Interviewer: The target is an Rrf2 family transcriptional regulator from a Bacteroidota bacterium: MRLSKTSEYALRVLSFMINSDMQVFSAKYLIETLGVPDKYLRKLMTDLSKNGFIRSMQGRDGGYTFAKNANKIYISQVIEAVEGMDRYKGCIMGFGECSDDNPCSLHENYAPIKDQLINFLSTTAISELKSTNVLKF

The starting binder is an antibody Fv, with a heavy chain (HC) and a light chain (LC): VH: EVKLVESGEGLVKPGGSLKLSCAASGFTFSDYFMSWVRQTPEKRLDWVAYIFFDGKKSYYADTVKGRFTISRDNARNTLYLQMSSLKSEDTAMYYCTRLDFLDQDLVFDVWGTGTTVTVSS VL: DIVMTQSQKFMSTSVGDRVSVTCKASQNVEKYVAWYQQKSGQSPKVVIYSASKRHSGVPDRFTGSGSGTDFTLTISNVQSEDLAEYFCHQSGQFLLTFGGGTKLEIK

Folding the sequences together gives this model.
Amino acid sequence: MRLSKTSEYALRVLSFMINSDMQVFSAKYLIETLGVPDKYLRKLMTDLSKNGFIRSMQGRDGGYTFAKNANKIYISQVIEAVEGMDRYKGCIMGFGECSDDNPCSLHENYAPIKDQLINFLSTTAISELKSTNVLKF
Amino acid sequence: EVKLVESGEGLVKPGGSLKLSCAASGFTFSDYFMSWVRQTPEKRLDWVAYIFFDGKKSYYADTVKGRFTISRDNARNTLYLQMSSLKSEDTAMYYCTRLDFLDQDLVFDVWGTGTTVTVSS
Amino acid sequence: DIVMTQSQKFMSTSVGDRVSVTCKASQNVEKYVAWYQQKSGQSPKVVIYSASKRHSGVPDRFTGSGSGTDFTLTISNVQSEDLAEYFCHQSGQFLLTFGGGTKLEIK
């Protein structure tokens, strides 16, 4: 299972912001430093702002900042904000949703793994994102 | 109960210095920006400064920039304002305030009772 | 700096009336305006944020409106306890500013 490109970009941008000494980031600075396409960055930041994670400020010294402490923003919340969690709840075989009430042939082996993944995403704050590779876009 | 209590009131001469403190309780201090707002004798409200969650970034009103330093100690739940080169225009009631993002707006949602700073010869 | 202008310093009204306090920003601040109420001898408290959202515990007779540069706090069915000074505030930029205040007097 892998994150979509949208969620990968979101987490990479947020990880860069968390690991930086800066607290306010212009769109220009993020584009130039990370090589993120402008339209992708602006869409990501709009989605994150609508969900209360980022505030965009205008004017001199403006830019993007966290509107909520990063230790209170969980990975699943970021995924939900930018694309939704539905792709992580499906059956590994692609037969729609597998549950204890409607199991597929692989359900008994896969359901515990899926539950652990969802639990990991829901209990891991983005403040825990640490990477020396944040500049590899 | 959410509570902010200021201390450090004083009468100082122009050019003098004073340090204000604010003890916070009843909430997770590091989850909020913190701020100082002052009210002049004419009853105008002037935002003075605020500081980010972890203390690494601060903004200052132009009228105090270079003279005042805001800081926080998250381990002690305490906000500070170091004031230097004080002027008569700095005479005011100084409020400790909590800043919160409410629907993206930066809002002074909790206020202390204030502490008085008087600057006169 | 963004200047927030409250052109009326004093306003007089009667219980049961409708009153509107206005605020004009010198630049576009989108919806990032809050209104603060200060009663005599008390600290200010927020009543409206994000231009139009009531803070918890604020009576329905308080409404906020506007966006961009022109903002209004409206108090319908004014009560005697609404005697206070009202300040607008902007956070459209990182440098925060208050309006000059409007003192509401009840006859």

Where do they meet?

Designer: Mainly along the target's strand and loop from Arg55 to Lys72, with Gln23, Val24 and Ser49 nearby. Numbering is sequential along each chain, not an antibody scheme, and residues without HC or LC belong to the target. Every structure and binding outcome here is computed rather than measured.

Interviewer: LC Phe94, in CDR-L3, rests against Val24, Met57, Gly62 and Thr65. What does LC Phe94 to Leu do?

Designer: Computed binding goes down. The leucine lies against Met57, Asp61 and Gly62 but no longer reaches Val24 or Thr65. This patch probably needs the breadth of an aromatic ring.

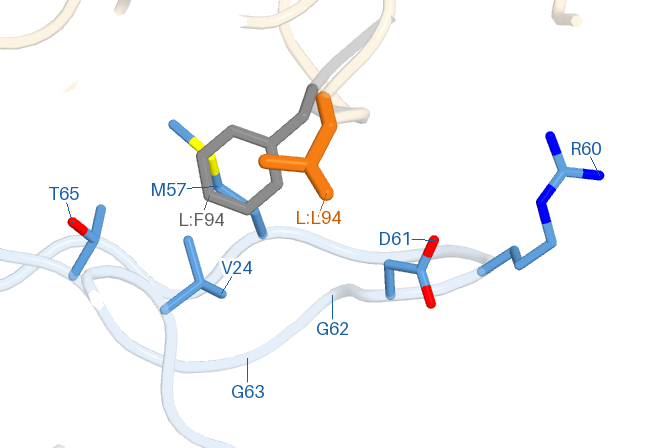
LC Phe94 to Leu near Val24, Met57 and Thr65, with the old side chain gray, the new one orange and target residues blue. In every panel, a dashed line is a polar contact in that particular model; the text follows the consensus of the predictions, so the two can differ.

Interviewer: HC Gln104, in CDR-H3, leans on Ser49 and hydrogen-bonds to its backbone, while its own backbone bonds to Arg55. What about HC Gln104 to Ala?

Designer: That is a predicted loss. The Arg55 bond survives, but alanine is too short to reach Ser49, which likely explains it.

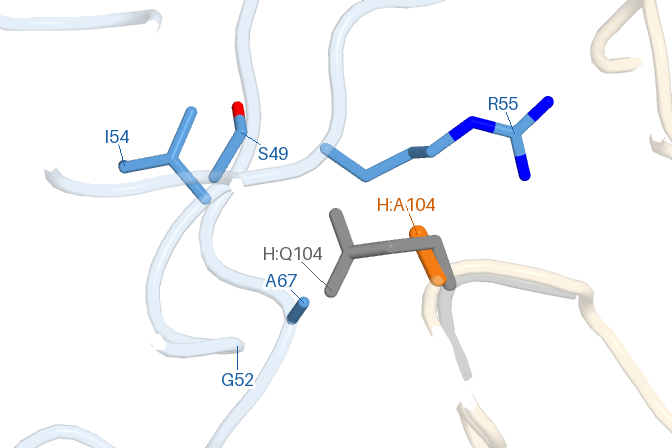
HC Gln104 to Ala, beside Ser49 and Arg55.

Interviewer: HC Tyr59, in CDR-H2, only grazes Val24 and Asp61. And HC Tyr59 to His?

Designer: The mutant comes out behind in the prediction. Histidine grazes Val24 alone. A smaller, more polar ring may suit that hydrophobic neighbor less, though such faint contacts explain little.

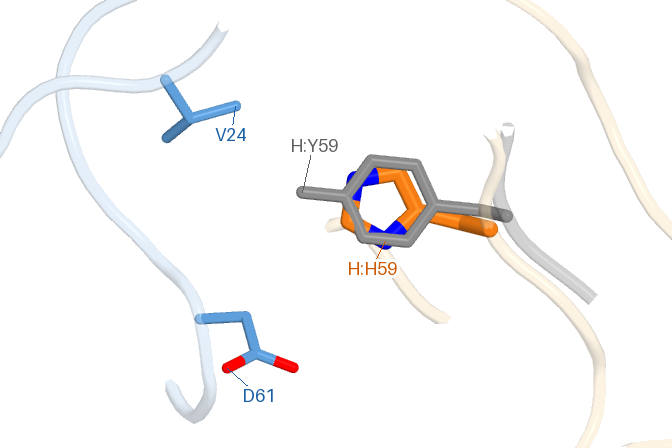
HC Tyr59 to His, near Val24 and Asp61.

Interviewer: HC Phe53, in CDR-H2, lies against Phe66, Lys68 and Asn69, and LC Gly92, in CDR-L3, brushes Arg55, Met57 and Gln58. Suppose we combine HC Phe53 to Pro with LC Gly92 to Tyr?

Designer: It is a poorer predicted binder. The tyrosine meets Gln58 and makes backbone hydrogen bonds with it and Arg55. But the proline has no lasting target contact, and the neighboring CDR-H1 lets go of Asn69 and Lys72. Losing the phenylalanine may outweigh the additions, although the effects cannot be separated.

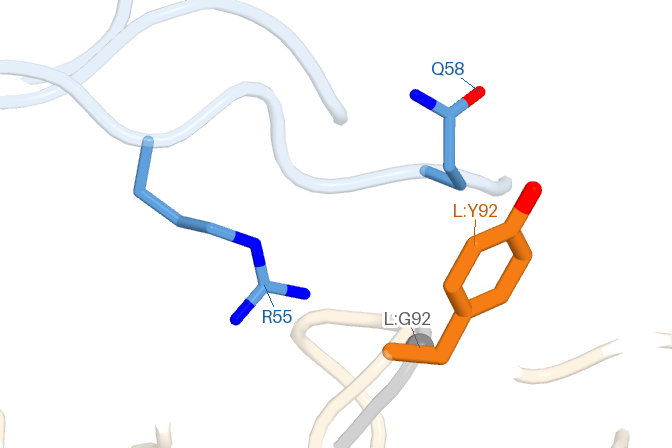
LC Gly92 to Tyr, beside Arg55 and Gln58.

Interviewer: From that same lightly touching glycine, what about LC Gly92 to Ala alone?

Designer: A predicted gain, making this the best design so far. The alanine nestles against Gln58, and their backbones hydrogen-bond. That bond also appears with glycine in some poorer mutants, so the benefit may lie in the added packing and a less flexible loop.

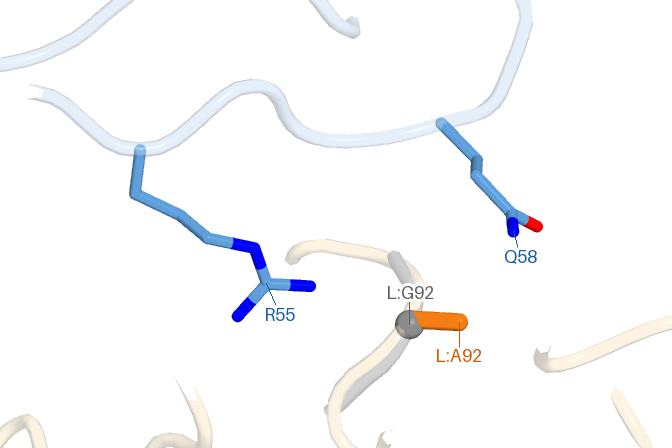
LC Gly92 to Ala, beside Arg55 and Gln58.

Interviewer: LC Glu30, in CDR-L1, hydrogen-bonds to Gln58. Keeping the alanine, how does LC Glu30 to Trp fare?

Designer: It is expected to be a weaker binder. Tryptophan lies against Gln58 without that bond, and LC Asn28 loses its backbone bond to Gln58 too. The glutamine seems to prefer a polar partner here over bulk.

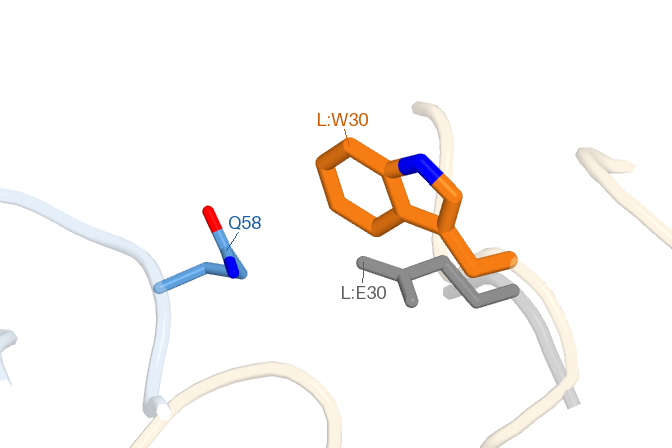
LC Glu30 to Trp, next to Gln58.

Interviewer: HC Phe53 now spans Phe66 through Asn69, and LC Ala92 holds Gln58. What happens with HC Phe53 to Met plus LC Ala92 to Gly?

Designer: Computed binding falls. Methionine retains only Asn69, HC Asp31 comes away from Lys72, and glycine merely skims Arg55 and Gln58. Undoing the alanine could account for the loss by itself, so the methionine's share is uncertain.

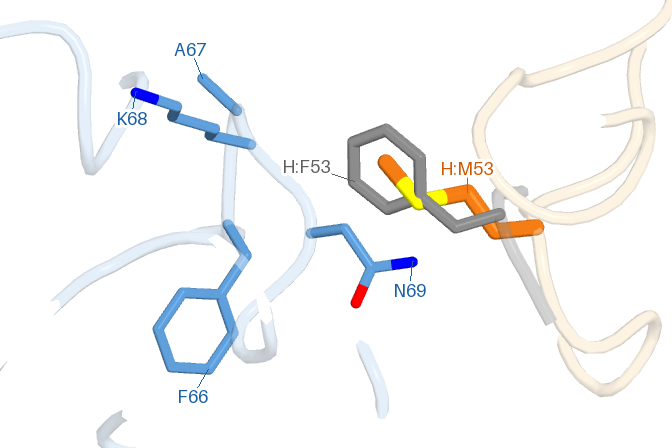
HC Phe53 to Met, along Phe66, Ala67, Lys68 and Asn69.

Interviewer: LC Leu95, in CDR-L3, makes no consistent contact with the target. What about LC Leu95 to Tyr?

Designer: It comes out ahead in the prediction and becomes the best design so far. Tyrosine packs against Arg60 and Asp61 and hydrogen-bonds to both, while HC Tyr59 now bonds to the Asp61 backbone. A long ring tipped with a hydroxyl plausibly suits this charged loop, supplying both reach and polarity.

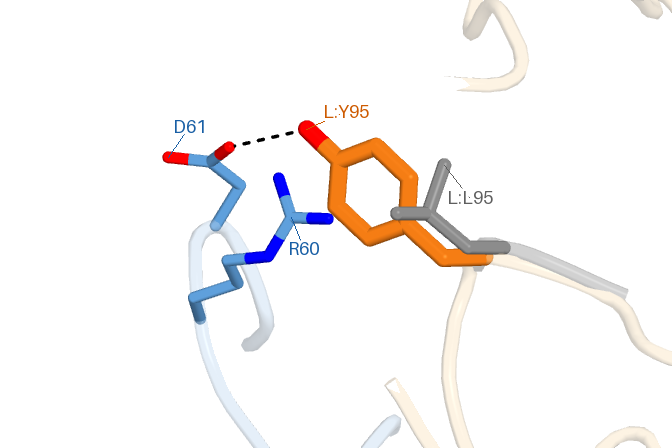
LC Leu95 to Tyr, beside Arg60 and Asp61.

Interviewer: So HC Tyr59 now engages Asp61, while HC Phe33, in CDR-H1, just brushes Phe66. What if we add HC Phe33 to Trp and HC Tyr59 to Phe?

Designer: The result is a better predicted binder, and both replacements join the best design so far. Tryptophan reaches Thr65. The new phenylalanine gives up Asp61 and settles against Val24, while LC Phe94 picks up Asp61. Better nonpolar packing is a likely reason, but neither replacement can be credited alone.

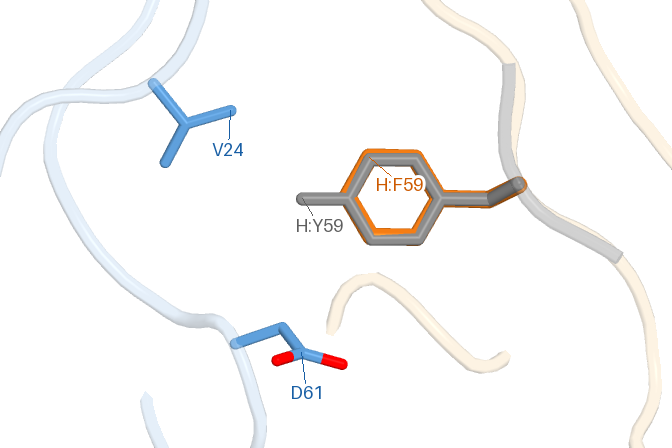
HC Tyr59 to Phe, near Val24 and Asp61.

Interviewer: HC Leu106, in CDR-H3, lightly touches Arg55 and Met57. LC Phe94 covers Val24, Met57, Asp61, Gly62 and Thr65. How about HC Leu106 to Val with LC Phe94 to Arg?

Designer: That brings a large predicted loss. Valine makes the same faint contacts as leucine. Arginine keeps Val24 and Met57 and bonds to the Asp61 backbone, but leaves Gly62 and Thr65. HC Trp33 also loses Thr65, and HC Asp31 loses a salt bridge with Lys72. A charge in place of the ring is the likelier culprit, though this pair does not isolate it.

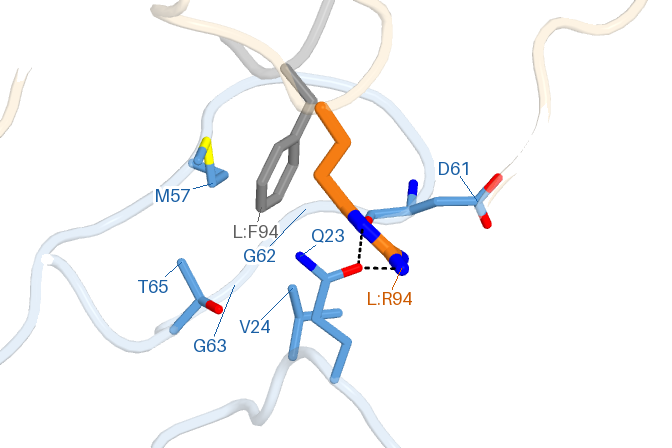
LC Phe94 to Arg, among Val24, Met57, Asp61, Gly62 and Thr65.

Interviewer: LC Tyr32, in CDR-L1, lies against Arg55. What does LC Tyr32 to Phe change?

Designer: Computed binding stays about level, so the tyrosine remains. Phenylalanine meets Arg55 as well, suggesting that the ring makes the contact and the hydroxyl adds little.

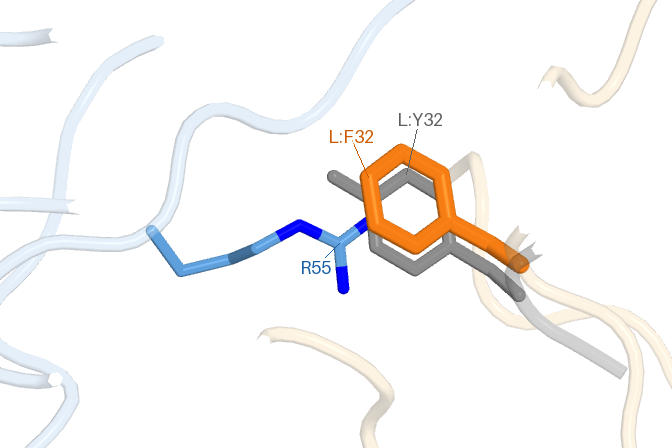
LC Tyr32 to Phe, against Arg55.

Interviewer: HC Asp54, in CDR-H2, grazes Gln23, and LC Tyr95 sits against Arg60 and Asp61, bonding to the latter. And HC Asp54 to Thr together with LC Tyr95 to Arg?

Designer: The pair falls behind in the prediction. Threonine still grazes Gln23, but arginine finds no stable partner, and Arg60 loses its salt bridges to the framework residues HC Asp62 and LC Asp1. Another positive charge near Arg60 may be unwelcome, although the threonine could contribute.

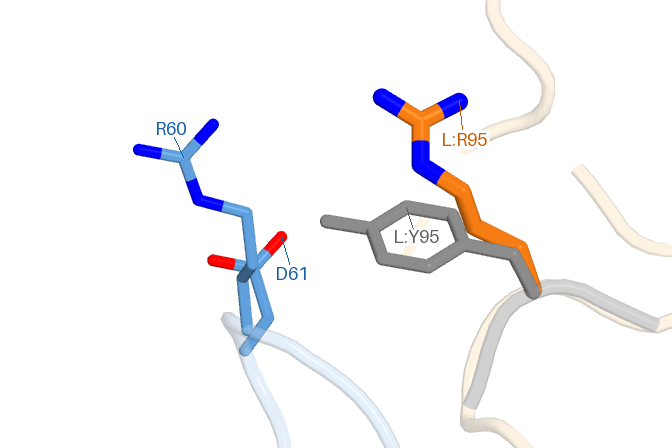
LC Tyr95 to Arg, near Arg60 and Asp61.

Interviewer: At this point LC Ala92 holds Gln58 through their backbones. What about LC Ala92 to Thr?

Designer: The prediction is essentially unchanged, and alanine stays. Threonine preserves the backbone bond and adds packing against Gln58. There appears to be room for a small branched side chain, without a clear benefit.

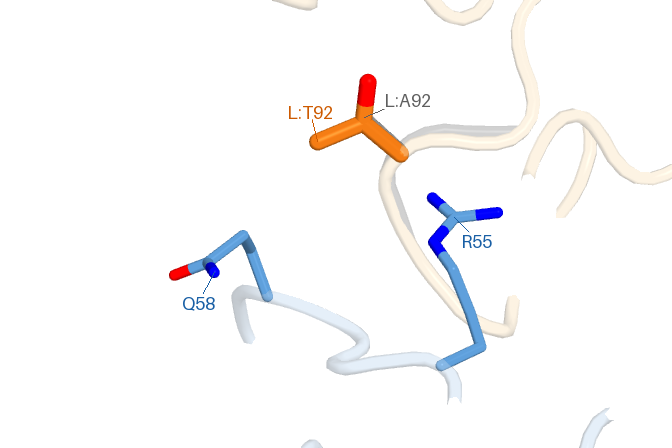
LC Ala92 to Thr, beside Arg55 and Gln58.

Interviewer: HC Trp33 rests on Thr65, and LC Tyr95 on Arg60 and Asp61. What comes of HC Trp33 to Asn with LC Tyr95 to Asn?

Designer: It is expected to be a far weaker binder. The antibody shifts on the target. HC Asn33 bonds to Asn69, LC Asn95 has no persistent contact, and HC Asp31 trades Lys72 for Asn71. Shrinking both aromatic side chains probably removes support for the original placement, though their separate roles are unresolved.

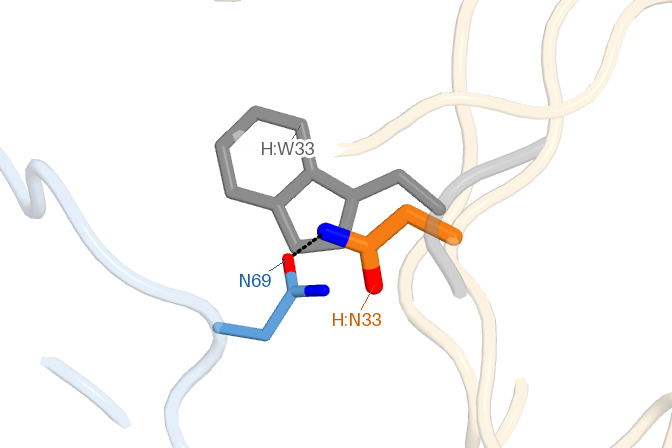
HC Trp33 to Asn near Asn69, with the old binder laid onto the new pose.

Interviewer: Which design is best overall?

Designer: The one carrying LC Gly92 to Ala, LC Leu95 to Tyr, HC Phe33 to Trp and HC Tyr59 to Phe. It is a far better predicted binder than the start, with a confidently modelled interface.

Its sequence is: VH: EVKLVESGEGLVKPGGSLKLSCAASGFTFSDYWMSWVRQTPEKRLDWVAYIFFDGKKSFYADTVKGRFTISRDNARNTLYLQMSSLKSEDTAMYYCTRLDFLDQDLVFDVWGTGTTVTVSS VL: DIVMTQSQKFMSTSVGDRVSVTCKASQNVEKYVAWYQQKSGQSPKVVIYSASKRHSGVPDRFTGSGSGTDFTLTISNVQSEDLAEYFCHQSAQFYLTFGGGTKLEIK

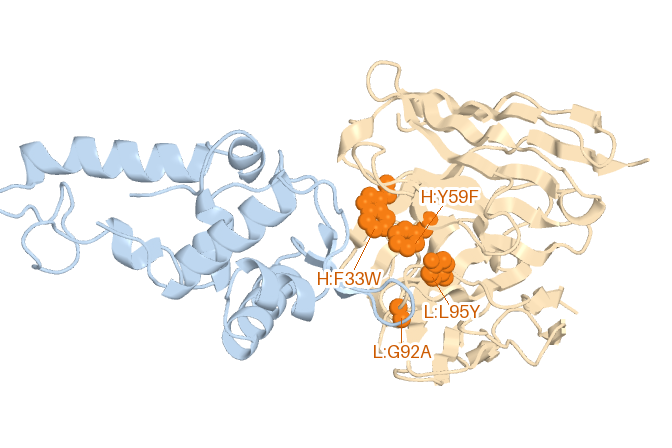
The whole final complex, with the target pale blue, the binder pale orange and side chains that differ from the start as orange spheres.

Interviewer: What does this target want from a binder?

Designer: The predictions favor aromatic rings at the core: LC Phe94 over Val24, Met57 and Thr65, and LC Tyr95 offering its ring and hydroxyl to Arg60 and Asp61. They also favor HC Trp33 and HC Phe59 as a pair and, less certainly, HC Phe53 along Phe66 to Asn69. Against Arg55, either tyrosine or phenylalanine serves at LC 32.

Polar partners are favored elsewhere, with HC Gln104 reaching Ser49 and LC Glu30 bonding to Gln58. Beside that glutamine, alanine or threonine at LC 92 is preferred to glycine. The predictions argue against shrinking the core rings or trading those hydrogen bonds for a short or bulky side chain, and, on evidence from paired replacements only, against arginine at LC 94 or LC 95.